Client: I have a nanobody designed against a bacterial NIPSNAP domain-containing protein.

The target: MITYIELWKAKSTWNDLSKEERENYTNGLGPAIQKLLDNGVQIISWGANDTATVKKVGYDYFAVWSFPSEDAAREFEKMVESVGWHNYFDQVNASGMTTSPQEVIGQMIQAEALAV

The starting nanobody: QVQLVESGGGSVQAGGSLRLSCAASGNIRSFALMGWFRQGPGKEREGVASIMISLSLTYYTDSVKGRFTISQDNAKNTIYLQMNSLKPEDTAMYFCAGTREWFSPQLDPGLYDYWGRGTQVTVSS

The predicted pose of the binder on its target:
Amino acid sequence: MITYIELWKAKSTWNDLSKEERENYTNGLGPAIQKLLDNGVQIISWGANDTATVKKVGYDYFAVWSFPSEDAAREFEKMVESVGWHNYFDQVNASGMTTSPQEVIGQMIQAEALAV
Amino acid sequence: QVQLVESGGGSVQAGGSLRLSCAASGNIRSFALMGWFRQGPGKEREGVASIMISLSLTYYTDSVKGRFTISQDNAKNTIYLQMNSLKPEDTAMYFCAGTREWFSPQLDPGLYDYWGRGTQVTVSS
């Protein structure tokens, strides 16, 4: 299982669209997302980043996904590119194998170099 | 307050079809999820199908997959349940429901805030 975090912020290309154009774009995302859900991808959480958050990231929205494999995550990334998402949004991602707090703390204690 | 009104229930023979409608008195885009739930005699209410209104993402209980289809018509502020290949065990009171917050599991009736009065579906063997 892969945990995948997206953080994004609208570009001027998005803000300059009409409300109707933005609605049409977002309505077009549904079939692609449904295909992901049918293949075992899960929506964990989507939200807007709180402006009061300490050490706030410079992005406005977050999404958290669970993918059944690395291949599913790579296919998701291709889909995001293919729908023109990055023409409208600046985005950063974080992702990796879902493990446990105990495993993560153990790795931090060991101070092992992360794979490049 | 948004009101939900179901219609399209009735009696059919096993193998038959029915289409349920749920008309909302307000804009269904104000809901995160809408869905169909059912309650058979002496049973607890159970989730059948739900739809995430913003993206039309659908969720089904296993026993109805491939037989039932949930859909929405935003212009009519209505969701539908197309029920094909009906079985006697599908006999129940069917309820439309909605909630303004997205959550998981999407078929948990305890997480829905707005409810219709229900429409009866009876499937004869």
């Amino acid at each position: 299982m892969i945990t995948y975090i997206e953080l994004w912020k609208a570009k001027s290309t998005w803000n300059d669209l009409s409300k109707e154009e933005r609605e049409n774009y977002t309505n077009g995302l549904g079939p692609a997302i449904q295909k992901l859900l049918d293949n075992g991808v899960q929506i964990i959480s989507w939200g807007a980043n709180d402006t009061a958050t300490v050490k706030k990231v410079g992005y406005d929205y977050f999404a958290v996904w669970s993918f059944p494999s690395e291949d599913a995550a790579r296919e998701f990334e291709k889909m995001v590119e293919s729908v023109g998402w990055h023409n409208y949004f600046d985005q950063v991602n974080a992702s990796g194998m879902t493990t446990s707090p105990q495993e993560v703390i153990g790795q931090m204690i060991q101070a092992e170099a992360l794979a490049v | 307050q948004v009101q939900l009104v179901e219609s399209g229930g009735g009696s059919v023979q096993a193998g038959g079809s029915l289409r349920l409608s749920c008309a909302a008195s307000g804009n269904i885009r104000s809901f995160a999820l809408m869905g169909w739930f059912r309650q058979g005699p002496g049973k607890e209410r159970e989730g059948v199908a739900s739809i995430m209104i913003s993206l039309s993402l659908t969720y089904y209980t296993d026993s109805v997959k491939g037989r039932f289809t949930i859909s929405q018509d935003n212009a009519k502020n209505t969701i539908y349940l197309q029920m094909n290949s009906l079985k006697p065990e599908d006999t129940a009171m069917y309820f439309c429901a909605g909630t303004r917050e997205w959550f998981s599991p999407q078929l948990d009736p305890g997480l829905y805030d707005y409810w219709g009065r229900g429409t009866q579906v009876t499937v004869s063997s």

How does it sit?

Consultant: Mostly on its CDR2 loop, with residues numbered sequentially rather than by an antibody scheme. The binder's L57 lies against a helical surface formed by the target's G30, I33, Q34 and L37. The backbone of binder T58 hydrogen-bonds to Q34, and binder Y59 rests on L37. On the target's strands, W46 meets the binder's L55, and I43 meets W102 from CDR3. All structures and outcomes here are computed predictions, not laboratory measurements. Each mutant is compared with the baseline, the best design so far.

Client: What does R29N+L57H do to the binder?

Consultant: It is predicted to destabilize the complex severely, leaving no reliable pose. R29, in CDR1, has no lasting contact with the target, whereas L57 covers a largely nonpolar patch. A polar histidine ring there is the likelier cause, though the edits are not separated.

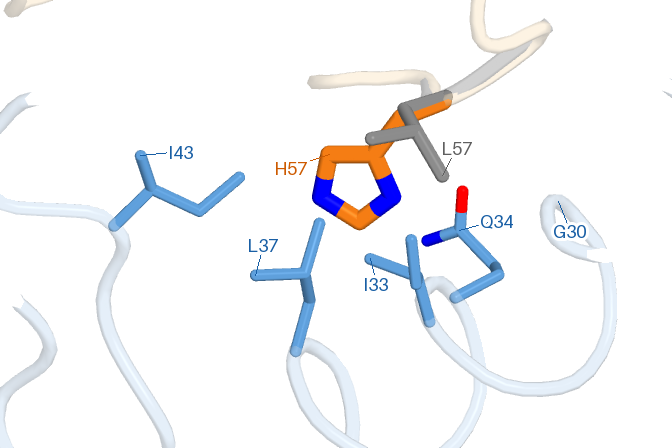
L57H laid onto the baseline pose near target G30, I33, Q34, L37 and I43, with the old side chain gray, the new one orange and the target's residues blue. Only one of the repeated predictions is pictured each time, with dashes for its possible hydrogen bonds; some don't hold up in repeat predictions, and the text doesn't count them.

Client: And L55Y?

Consultant: A large destabilization is predicted, and the binder's placement becomes uncertain. The leucine sits against the target's W46. Tyrosine is longer and more rigid, and may not fit the same space.

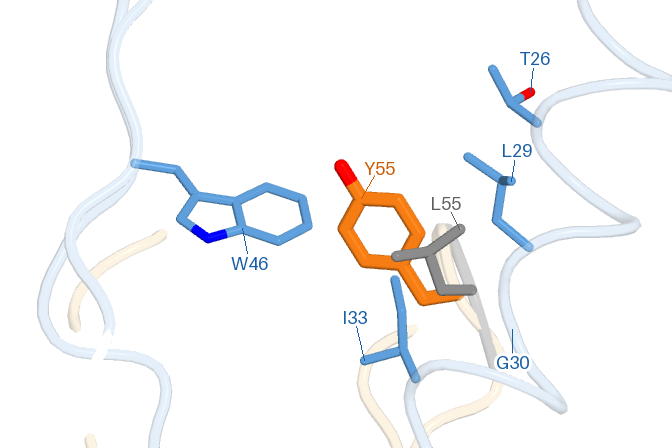
L55Y laid onto the baseline pose, with target T26, L29, G30, I33 and W46.

Client: What about S54R+S104N?

Consultant: This pair is predicted to stabilize the complex. In CDR2, S54 only grazes the target's N27, while the longer arginine reaches lightly to E23 and T26 too, a polar stretch that should suit it. In CDR3, S104 has no regular partner, but asparagine brushes target I43 and I44. The binder's L55 loses its close contact with W46. Either edit could supply the gain, and both enter the baseline.

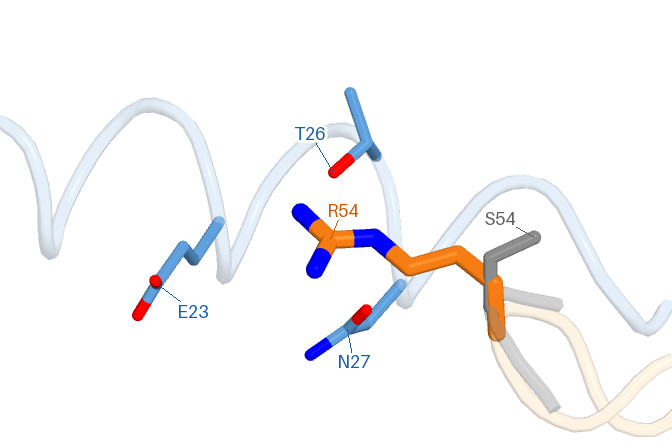
S54R beside target E23, T26 and N27.

Client: How does S56R+Y59F fare?

Consultant: Predicted stability is essentially unchanged, so the baseline stays. Position 56 skims the target's Q34 as either serine or arginine. Phenylalanine rests on L37 as tyrosine does, suggesting that the ring matters more than the hydroxyl. The binder's W102 loses a contact with I44.

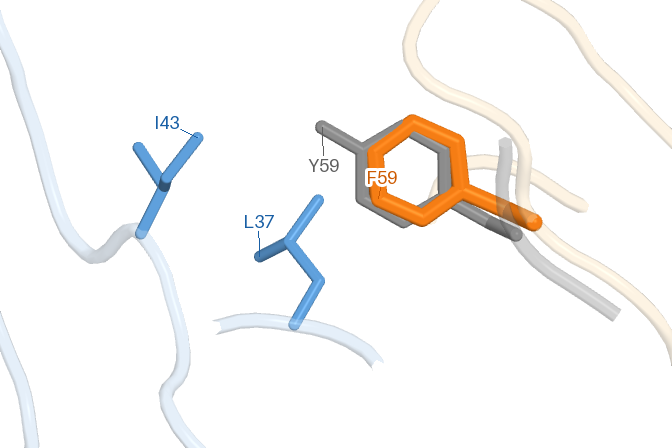
Y59F with target L37 and I43.

Client: What happens with L57Y?

Consultant: The complex is predicted to be strongly destabilized, with no dependable pose. Leucine lies over the target's G30, where the absence of a side chain leaves a hollow beside I33, Q34 and L37. A tyrosine ring is probably the wrong size and shape for it.

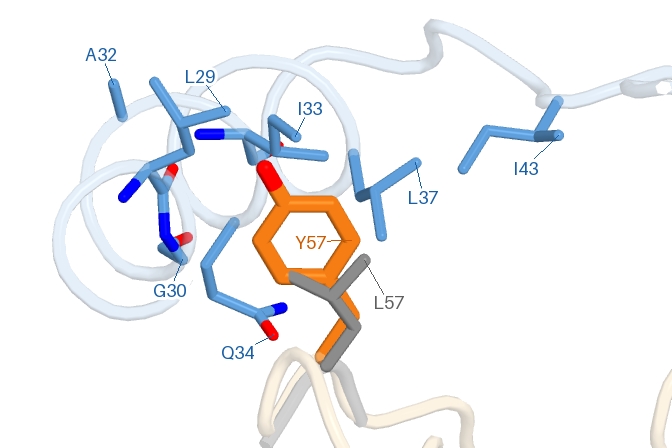
L57Y laid onto the baseline pose, with target L29, G30, A32, I33, Q34, L37 and I43.

Client: And M52N+N104V?

Consultant: These edits are predicted to destabilize the complex. Position 52 in CDR2 makes no persistent target contact before or after, and valine at 104 gives up the asparagine's light touch on I43 and I44. The binder also adopts a different pose. That could reflect the lost touch or a change in how residue 52 supports its loop.

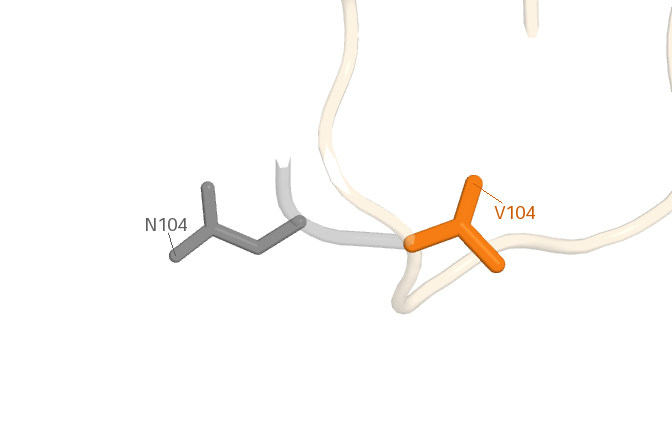
N104V with the old binder laid onto the new pose, where no target residue is near enough to draw.

Client: What of S56V+N104T?

Consultant: The prediction is a less stable complex. Valine still grazes the target's Q34, and threonine still brushes I43 and I44, so the contacts do not explain the loss. Both new side chains branch close to the backbone, which might constrain the loops.

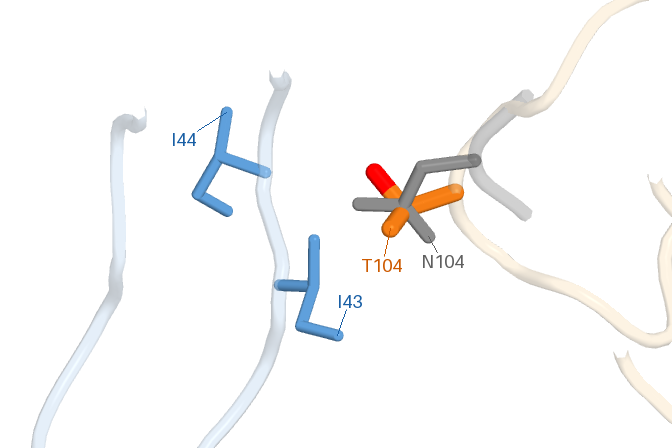
N104T next to target I43 and I44.

Client: How about L55F?

Consultant: It is predicted to destabilize the complex greatly. In this baseline L55 lightly touches the target's T26, N27, G30 and I33; with phenylalanine, no convincing pose emerges. The tyrosine result therefore seems unlikely to stem from its hydroxyl alone.

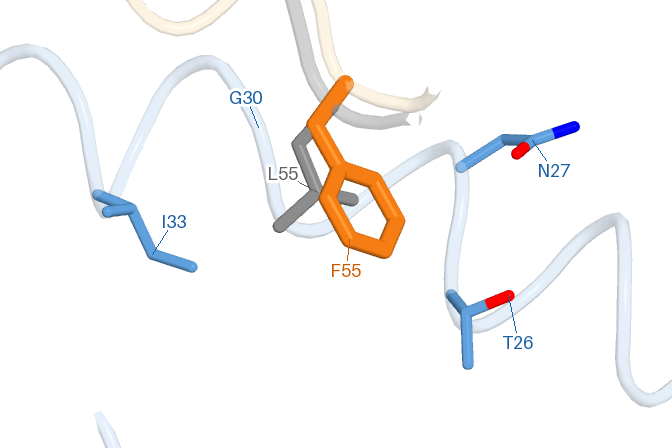
L55F with target T26, N27, G30 and I33.

Client: And L55K?

Consultant: Again a large predicted destabilization, without a trustworthy pose. Lysine is flexible, but it would bring a charge toward the nonpolar G30 and I33 of the target. Together with the aromatics, this suggests that the position needs a compact hydrophobic side chain, however light its contacts look.

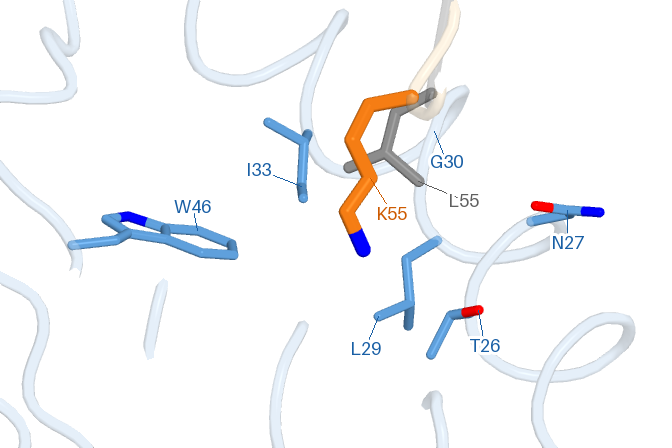
L55K laid onto the baseline pose, with target T26, N27, L29, G30, I33 and W46.

Client: What does Y59W do?

Consultant: Tryptophan is predicted to stabilize the complex. It lies on the target's L37 just as tyrosine does, and its broader ring plausibly covers that leucine better. The gain comes even though the binder's W102 loses contact with I44. Y59W joins S54R and S104N in the baseline.

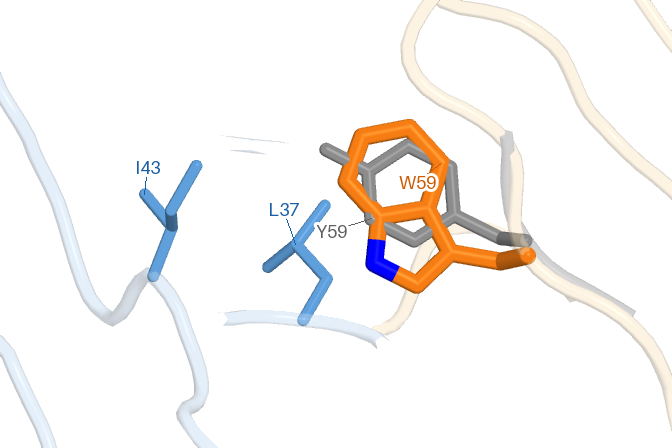
Y59W with target L37 and I43.

Client: How does S56R+N104T compare?

Consultant: It is predicted to leave the complex less stable. In the present baseline, N104 hydrogen-bonds to the backbone of target I43, while the shorter threonine merely grazes that residue. Position 56 keeps its faint contact with Q34, but the binder's R54 loses hydrogen bonds to T26 and N27. The lost polar contacts may account for the drop, though I cannot assign it to one edit.

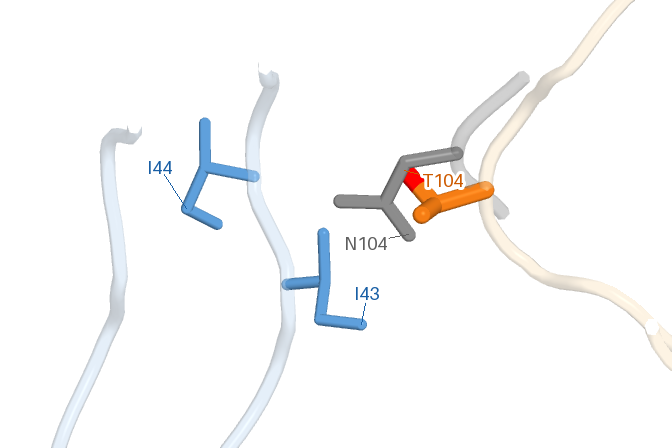
N104T alongside target I43 and I44.

Client: What about L55A+L57G?

Consultant: A steep loss of stability is predicted, and the binder has no well-defined placement. The two leucines cover the target's helical surface from T26 to L37. Alanine and glycine remove most of that nonpolar bulk, and glycine may also loosen the loop.

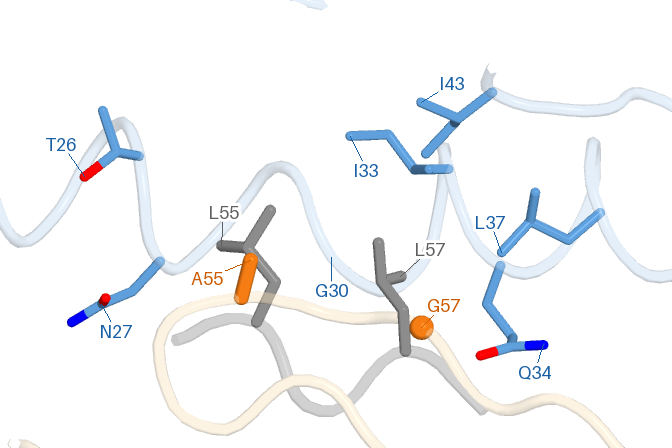
L55A and L57G laid onto the baseline pose, with target T26, N27, G30, I33, Q34, L37 and I43.

Client: And W59T?

Consultant: That edit is predicted to destabilize the complex. Threonine no longer keeps contact with the target's L37, and the binder's R54 loses its hydrogen bonds to T26 and N27. The large ring may help seat the whole CDR2 loop as well as covering L37.

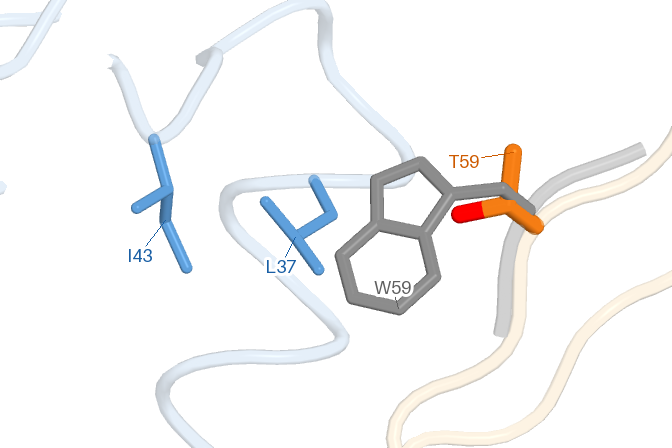
W59T with target L37 and I43.

Client: What comes of N104T+P105R?

Consultant: It is predicted to be roughly neutral for the complex, and is not carried forward. Threonine trades the hydrogen bond to the target's I43 backbone for packing against I44, while position 105 stays clear of the target either way. The new packing may offset the lost bond, so asparagine at 104 does not look indispensable.

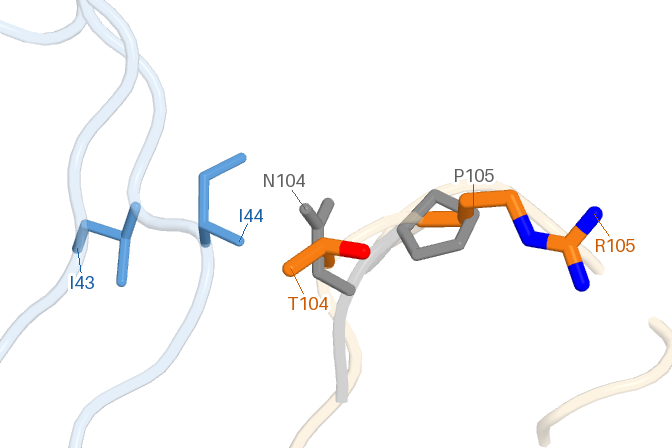
N104T and P105R with target I43 and I44.

Client: How about S56N+T58R?

Consultant: Together they are predicted to stabilize the complex. Position 58 keeps its backbone hydrogen bond to the target's Q34. Threonine's additional hydrogen bond to Q34 gives way to arginine lying against that residue, where its long side chain can offer more surface. N56 only skims Q34, as serine does. The visible change is at 58, but neither edit is tested alone, and both go into the baseline.

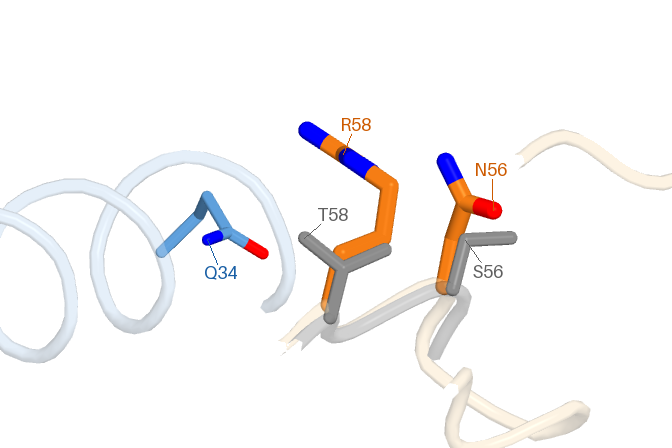
T58R and S56N around target Q34.

Client: What does L57A do?

Consultant: It is predicted to destabilize the complex sharply. Leucine fits closely against the target's G30, I33, Q34 and L37, whereas alanine loses G30 and only brushes the rest. A methyl group appears too small to fill the hollow.

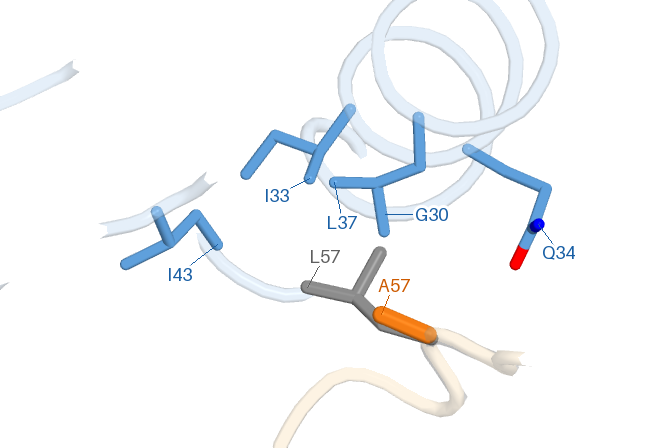
L57A with target G30, I33, Q34, L37 and I43.

Client: And L55P+R58Y?

Consultant: The complex is predicted to be much less stable. Proline keeps light contact with the target's T26, G30 and I33 but loses N27 and W46, and it restricts the loop's backbone. Tyrosine at 58 preserves both the backbone hydrogen bond and the packing with Q34, and the binder's W102 even gains a hydrogen bond to the backbone of I44. Given the other results at 55, I suspect the proline, though the pairing leaves that open.

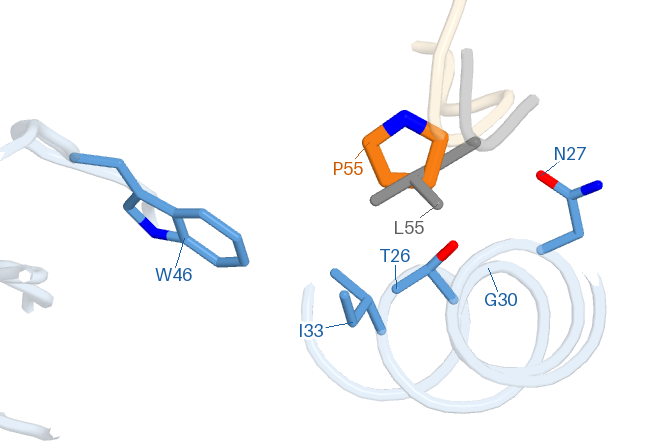
L55P with target T26, N27, G30, I33 and W46.

Client: What about L57I?

Consultant: A large destabilization is predicted. Isoleucine has the same size and a similar hydrophobicity, yet it packs only against the target's I33, giving up the close fit with G30, Q34 and L37. It branches nearer the backbone than leucine, so shape seems to matter here as much as nonpolar character.

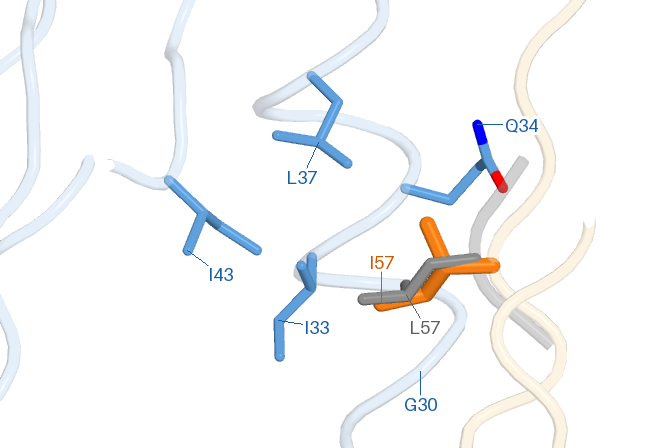
L57I with target G30, I33, Q34, L37 and I43.

Client: Which design is best overall?

Consultant: The one carrying S54R+S56N+T58R+Y59W+S104N. It is predicted to form a far more stable complex than the starting design, although confidence in its modelled interface is only moderate.

Its sequence: QVQLVESGGGSVQAGGSLRLSCAASGNIRSFALMGWFRQGPGKEREGVASIMIRLNLRWYTDSVKGRFTISQDNAKNTIYLQMNSLKPEDTAMYFCAGTREWFNPQLDPGLYDYWGRGTQVTVSS

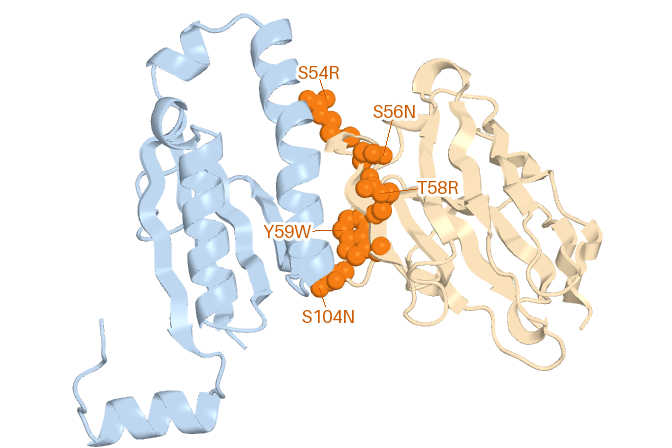
The whole final complex, with the target pale blue, the binder pale orange and the side chains that differ from the start as orange spheres.

Client: So what does this target want from a binder?

Consultant: The predictions favor a closely fitted hydrophobic contact on its helical surface. Binder positions 57, 58 and 59 carry the interface there, with W102 resting on the target's I43 in the neighboring strand. Position 57 needs leucine over G30, I33, Q34 and L37. Position 58 supplies a backbone hydrogen bond to Q34, with arginine adding packing in the best design. Position 59 does best with a large aromatic on L37, tryptophan above all. Leucine is also favored at 55, despite its light contacts.

Around that core, the predictions favor arginine at 54 near the target's E23, T26 and N27, and asparagine at 56 and 104. Those gains come only from paired edits, so each choice is less certain. They argue against aromatics or lysine at 55, a small side chain such as threonine at 59, and shrinking, enlarging or even rebranching the leucine at 57.